The target is a TNT domain-containing protein from Streptomycetaceae, possibly just one domain of it, and the binder is a 114-residue nanobody. Every structure and outcome here reflects how a predictive model sees the interface, with nothing measured at the bench.

Target sequence: MAETVAGRAARTLRSGQLVDLFGSGRGNFLAPAGTPYAKRAIPPSNLEAHDAAYPVSYHLHRVITPFTVEAGPIRPWFGQPGLGLQYMTSTRIPDLVASKLLQTLN

Starting nanobody: QVQLQESGGGLVQAGGSLRLSCAASGSDVSDLMMGWYRQAPGKQREFVAISDTTRTFYAGSVKGRFTISRDNAKNTVYLQMNSLEPEDTAVYYCNVVSSTSLYWGQGTQVTVSA

Structure prediction before any mutation:
């Protein structure tokens, strides 16, 4: 059964799959690990610390238990091409780690 | 299959410089995200620097002092560390990341004396 990727679509992340993000680590967006920065179309403001307790960094995770995300291409903006694959989670990343759906690797 | 070997660590006085190297073998890594991390005794491993194919990113504590670079012809990534401080003392690890694979080196010790 194939899911269309041409827009936003439900996608199950599989156990062992690697995902990452740049930011505080407390949001609900991930990408396939290693996606080049330019394909992520991240606002420059997201790369500056907003909270000393949660400084902007690189966060790498492994999927422990499969779970569903909304997947789709990232639109061009902020002077960057985008077009990388983005995963939007239903709960925040710290909750996914606490629930043992994700394991932090760095 | 990728194997990573770090080198260039050592003992240096505060204010000094070191250049770390991480040579990859087994496969070409020029299209992959590579990074440097460090772990001091009793602390969690922390991000230092990342290079993807177009950009570099640094932890706030090292920005302006450390520079990551690549030599794709040698399948190698470097970390130039300037203005070293005792707080930079740690084992430094490089890695290579893709959506399916994560490879770590064995690490190289950097010790910065006051």
């Amino acid at each position: 059964m194939a899911e269309t990727v041409a827009g936003r679509a439900a996608r199950t992340l599989r156990s062992g799959q690697l995902v990452d993000l740049f930011g505080s680590g407390r949001g609900n967006f991930l990408a396939p690990a290693g996606t080049p920065y330019a394909k992520r179309a991240i606002p420059p403001s997201n790369l500056e610390a907003h909270d000393a307790a949660y400084p902007v960094s690189y966060h790498l995770h492994r999927v422990i238990t499969p779970f569903t995300v909304e997947a789709g291409p990232i639109r061009p903006w902020f002077g960057q091409p985008g077009l990388g694959l983005q995963y939007m989670t239903s709960t925040r990343i710290p909750d996914l780690v606490a629930s043992k759906l994700l394991q932090t690797l760095n | 299959q990728v194997q990573l070997q770090e080198s260039g660590g050592g003992l240096v006085q505060a204010g000094g410089s070191l250049r770390l190297s991480c040579a990859a073998s087994g496969s070409d890594v020029s299209d992959l995200m590579m990074g440097w991390y460090r772990q001091a005794p009793g602390k969690q491993r922390e991000f230092v620097a990342i290079s993807d194919t177009t950009r570099t990113f640094y932890a706030g504590s090292v920005k302006g002092r450390f520079t990551i670079s690549r030599d794709n012809a040698k399948n190698t990534v470097y970390l130039q560390m300037n203005s070293l401080e005792p707080e930079d003392t740690a084992v430094y690890y490089c890695n290579v990341v893709s959506s399916t694979s994560l490879y770590w080196g064995q690490g190289t010790q950097v010790t910065v004396s006051a």

Positions are counted straight along each chain, without antibody numbering. In the starting design, the nanobody's M33 (CDR1), I50 (CDR2) and framework residues Y37 and F47 gather around the target's Y58, which sits on a strand. The rest of CDR2 reaches toward target F22, P36, Y37 and L47, while CDR3 lies along target L18, P32, A33, L60 and L105. Each mutant is made from, and compared with, the best design so far, called the working design.

What happens with M to I at position 33, in CDR1?

Result: The mutant ranks worse. Isoleucine packs against target G34 and Y58 just as methionine does, and binder Y37 gains a hydrogen bond to target N106. However, binder F47 leaves target Y58, binder D52 leaves target P36, and binder S99 loses its backbone hydrogen bond to target L18. A side chain that branches close to the backbone may nudge its neighbours out of place.

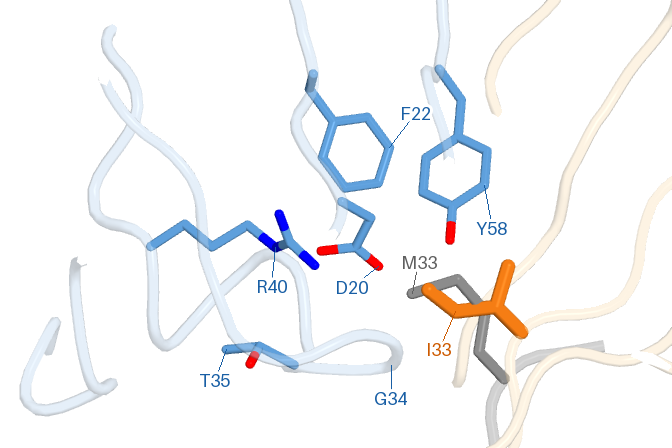
M to I at position 33, with the old side chain in gray, the new one in orange and target residues, including G34 and Y58, in blue. Dashes in these pictures mark polar contacts in a single prediction; the text goes by what most predictions agree on, which may be fewer bonds.

How does CDR3 take V to T at position 97 together with S to A at position 99?

Result: Predicted binding is weaker. V97 normally rests on target A33 and L60, while S99 touches target P32 and makes backbone hydrogen bonds with L18 and A33. The mutant has no reliable pose. Threonine's hydroxyl may suit the greasy spot poorly, but the two mutations cannot be separated.

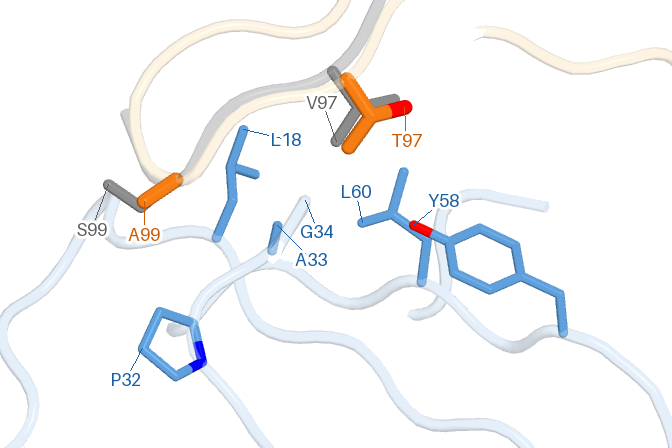
V to T at position 97 and S to A at position 99, near target L18, P32, A33 and L60.

What about S to M at position 98 with T to L at position 100?

Result: The pair comes out far behind in the prediction. Both original CDR3 residues only graze target L18, with S98 also brushing A33. The model cannot place the mutant with confidence, and such light contacts do not explain so large a drop.

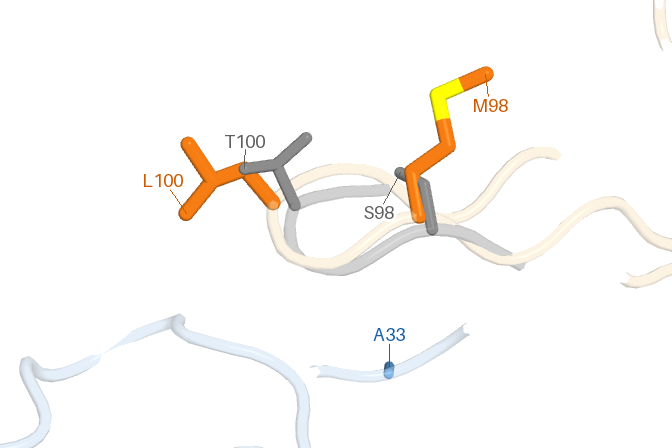
S to M at position 98 and T to L at position 100, with target A33.

What does L to H at position 102 do?

Result: It is predicted to destabilize the complex severely. This CDR3 leucine lies against target L60 and L105, and no dependable pose emerges once it is replaced. A polar ring is probably a poor partner for those leucines.

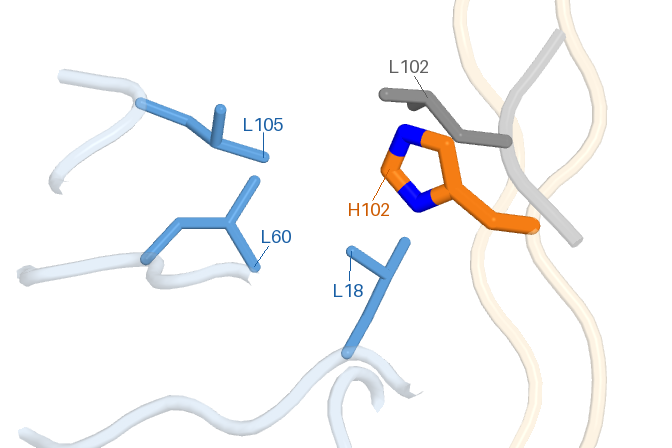
L to H at position 102, beside target L18, L60 and L105.

How does S to V at position 99 fare?

Result: The mutant is predicted to bind worse, and its placement is uncertain. Serine's hydrogen bonds to target L18 and A33 use the backbone, so valine could in principle keep them. Its branching may alter the local loop shape, though that is a guess.

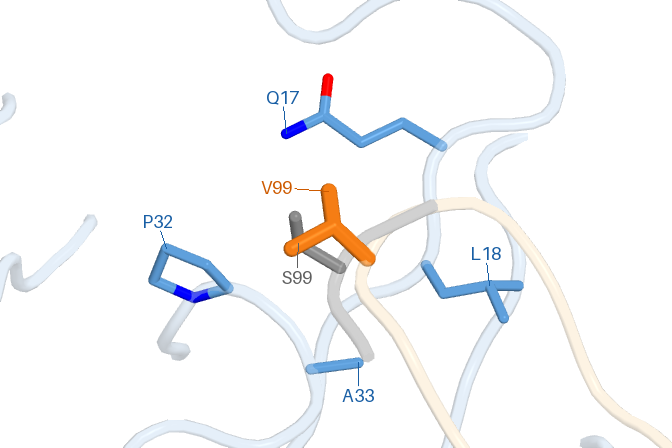
S to V at position 99, near target L18, P32 and A33.

What follows from R to T at position 55, in CDR2?

Result: The mutant comes out ahead in the prediction and becomes the working design. Both residues pack against the target's helical Y37, so the contacts do not explain the gain. Shedding a positive charge or a very flexible side chain may help here.

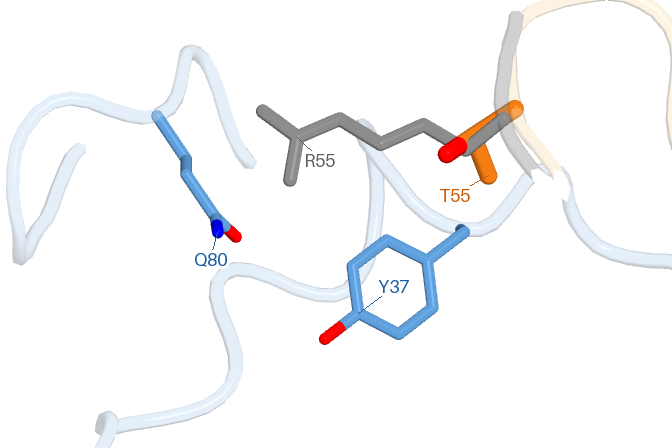
R to T at position 55, with target Y37 and Q80.

With T55 in place, what does M to I at position 33 do?

Result: It ranks worse here too. Isoleucine retains target G34 and Y58, and the hydrogen bond from binder Y37 to target N106 reappears. Meanwhile binder F47, D52 and F57 lose their packing on target Y58, P36 and F22, respectively. A mutation can keep its own partners and still disturb others.

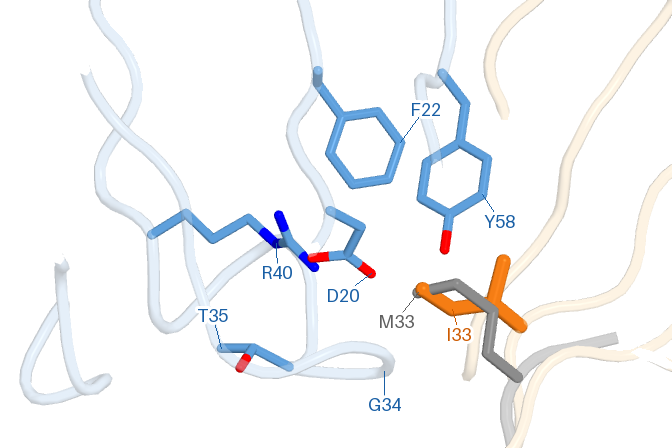
M to I at position 33, among target F22, G34 and Y58.

What about T to S at position 100?

Result: Predicted binding is essentially unchanged, so T100 stays. Either residue only skims target L18, which suggests that threonine's extra methyl group adds little.

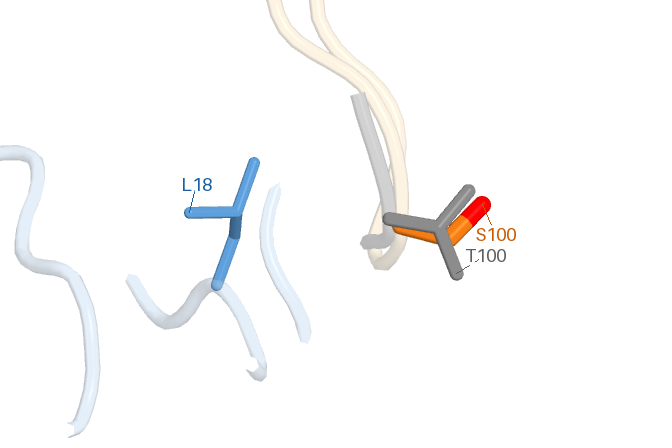
T to S at position 100, next to target L18.

How does I to Q at position 50 fare alongside S to P at position 101?

Result: The mutant ranks far worse and has no trustworthy pose. I50 in CDR2 packs on target Y58, whereas S101 in CDR3 hardly reaches target L18. Glutamine puts a polar group at a hydrophobic contact and proline restricts the backbone, so either could be responsible.

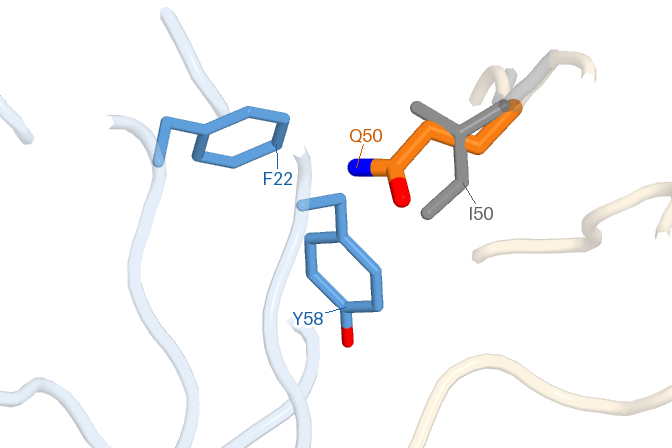
I to Q at position 50, laid onto the earlier design's pose, with target F22 and Y58.

What happens with D to K at position 52, in CDR2?

Result: Predicted binding is much weaker. D52 packs against target P36 and hydrogen-bonds to the backbone of target Y37. With lysine, the model finds no convincing arrangement. Aspartate probably accepts that bond from a backbone NH, something lysine's long, positive side chain cannot do.

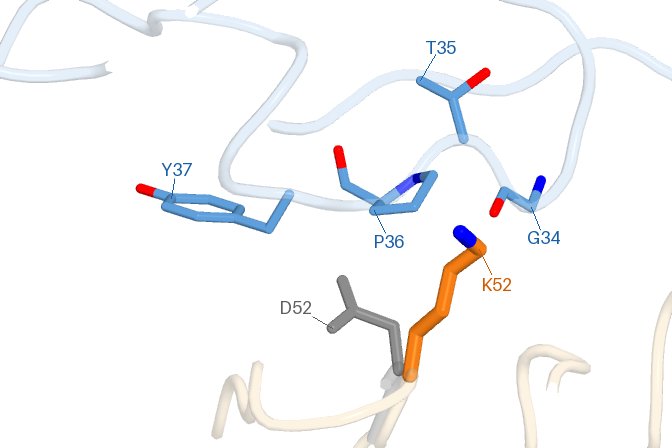
D to K at position 52, laid onto the earlier design's pose, near target P36 and Y37.

What comes of M to R at position 33 combined with T to V at position 55?

Result: The combination is predicted to destabilize the complex greatly. M33 sits on target G34 and Y58, and T55 on target Y37, but the mutant cannot be placed reliably. Arginine brings a charge into a packed region near target R40, making it a plausible culprit, although valine's part is not isolated.

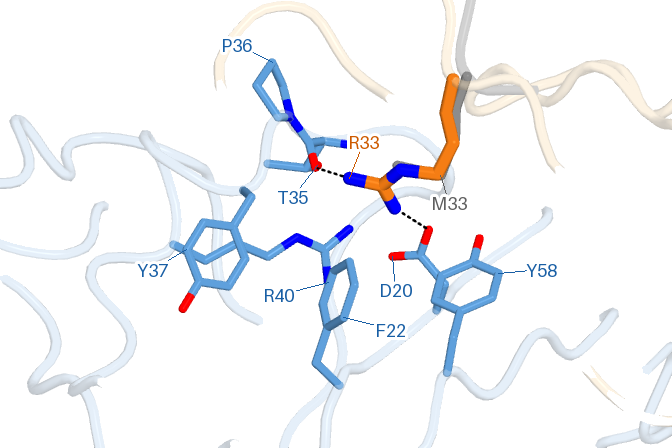
M to R at position 33, among target F22, R40 and Y58.

How does L to Q at position 102 turn out?

Result: It comes out far behind in the prediction, with no secure pose. Like histidine, glutamine offers a polar group where leucine meets target L60 and L105. Together, the two mutants suggest that this patch needs a hydrophobic partner.

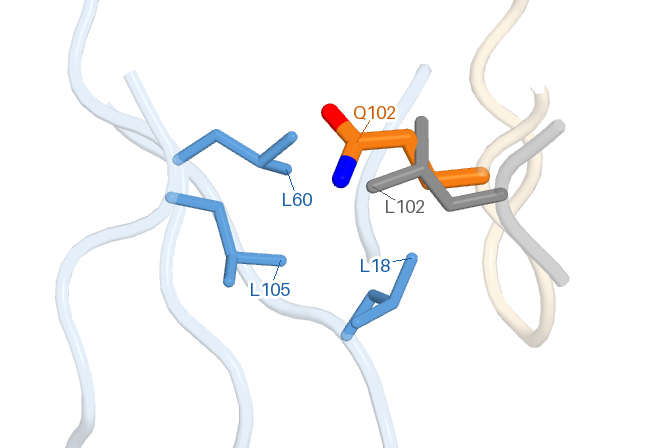
L to Q at position 102, beside target L18, L60 and L105.

And V to L at position 97?

Result: The mutant is predicted to bind far worse. Valine fits against target A33 and L60, while leucine leaves the pose unresolved. Both are hydrophobic, so the likely issue is size or shape in a tight space.

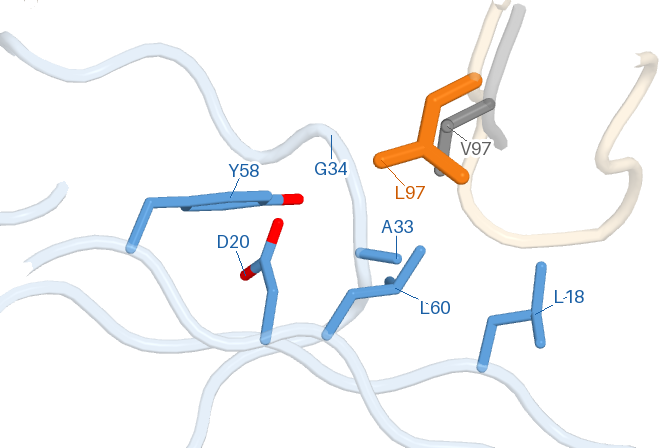
V to L at position 97, with target A33, Y58 and L60.

What does S to T at position 98 do?

Result: It ranks about level with the working design, which keeps S98. Threonine brushes target L18 and A33 as lightly as serine does, so the added methyl seems to be tolerated without being useful.

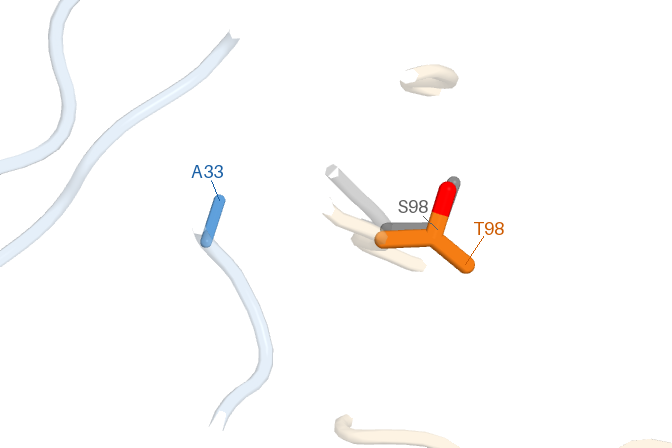
S to T at position 98, next to target A33.

What about D to I at position 52?

Result: Predicted binding falls sharply, and the model settles on no clear pose. Isoleucine might pack against target P36, but its side chain has no way to replace aspartate's hydrogen bond to the backbone of target Y37.

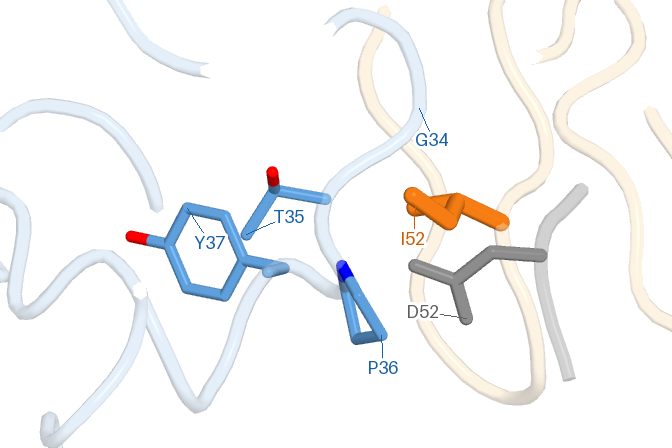
D to I at position 52, near target G34, P36 and Y37.

How does D to N at position 52 compare?

Result: This mutant also ranks far worse, again without a reliable pose. Asparagine is close to aspartate in shape and can accept a hydrogen bond, but it is neutral. The negative charge may therefore matter, since target Y37 lies at the start of a helix, where exposed backbone NH groups often favor an acidic partner.

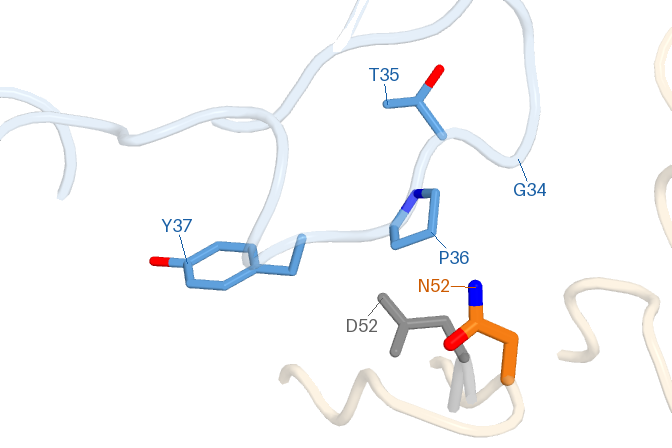
D to N at position 52, near target G34, P36 and Y37.

What happens with M to F at position 33?

Result: The mutation is predicted to stabilize the complex and joins T55 in the working design. Phenylalanine keeps target G34 and Y58 and extends to F22 and P36, so its broad ring probably fills the site more fully. Binder D52 loses its packing on target P36, and binder S99 gives up its backbone hydrogen bonds to target L18 and A33. Binder Y37 gains the bond to target N106, but the isoleucine mutants have that too, so it is unlikely to explain the gain alone.

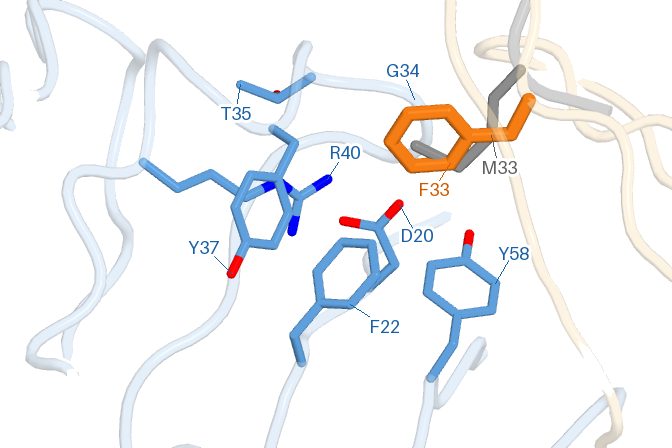
M to F at position 33, among target F22, G34, R40 and Y58.

With F33 present, what does D to T at position 52 do?

Result: The mutant comes out behind in the prediction. Threonine packs against target F22 and Y37 but drops aspartate's hydrogen bond to the Y37 backbone, and binder I50 loses a contact with target F22. The new packing apparently cannot make up for those losses.

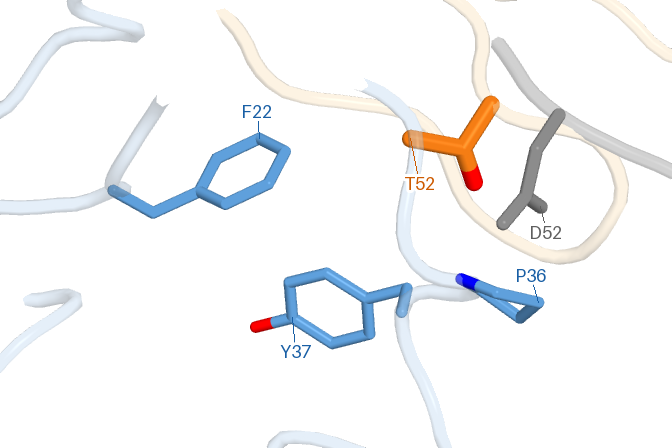
D to T at position 52, with target F22, P36 and Y37.

How does T to F at position 55 fare together with S to R at position 99?

Result: Predicted binding is stronger, and both mutations enter the working design. Where threonine packs only on target Y37, phenylalanine also reaches F22 and L47. Arginine, like the serine it replaces, just grazes target L18 and A33. Elsewhere, binder F33 picks up target R40, binder F47 leaves target S57 and Y58, and binder F57 leaves target F22. The wider aromatic packing is a plausible explanation, but neither mutation is tested alone.

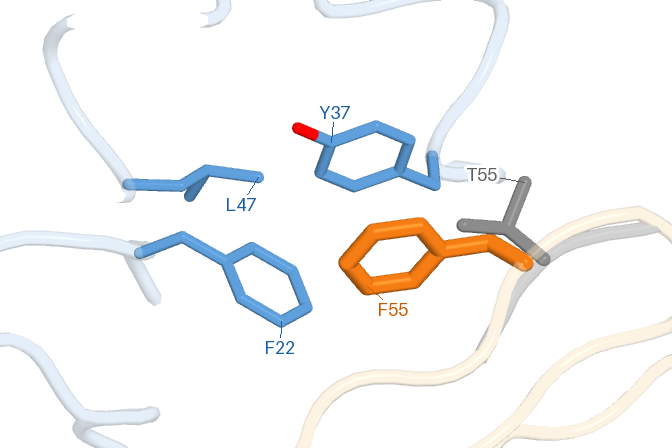
T to F at position 55, beside target F22, Y37 and L47.

That mutant is the best design overall, carrying M to F at position 33, R to F at position 55 and S to R at position 99. It ranks far better than the start, and its predicted interface is moderately confident.

Final nanobody: QVQLQESGGGLVQAGGSLRLSCAASGSDVSDLFMGWYRQAPGKQREFVAISDTTFTFYAGSVKGRFTISRDNAKNTVYLQMNSLEPEDTAVYYCNVVSRTSLYWGQGTQVTVSA

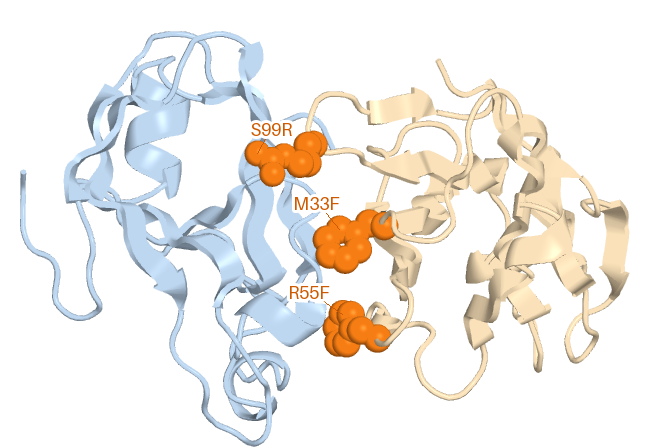
The whole final complex, with the target in pale blue, the binder in pale orange and the side chains that differ from the start as orange spheres.

Against this target, the predictions favor broad hydrophobic packing around one well-placed acidic residue. Binder position 33 does best with phenylalanine, spanning target F22, G34, R40 and Y58, and worse with isoleucine. Phenylalanine at 55 covers target F22, Y37 and L47, although its benefit is seen only alongside R99. Position 52 favors aspartate, bonded to the backbone of target Y37, over lysine, isoleucine, asparagine and threonine. Binder I50 on target Y58, binder F57 on target L47, V56 and S57, and binder Y37 on target N106 round out this part of the interface.

In CDR3, the predictions favor a compact valine at 97 against target L60, and leucine at 102 against target L60 and L105. They argue against leucine at 97 and polar residues at 102. Swapping serine and threonine at 98 or 100 makes little difference, but enlarging both together is heavily penalized, so even lightly touching positions call for care.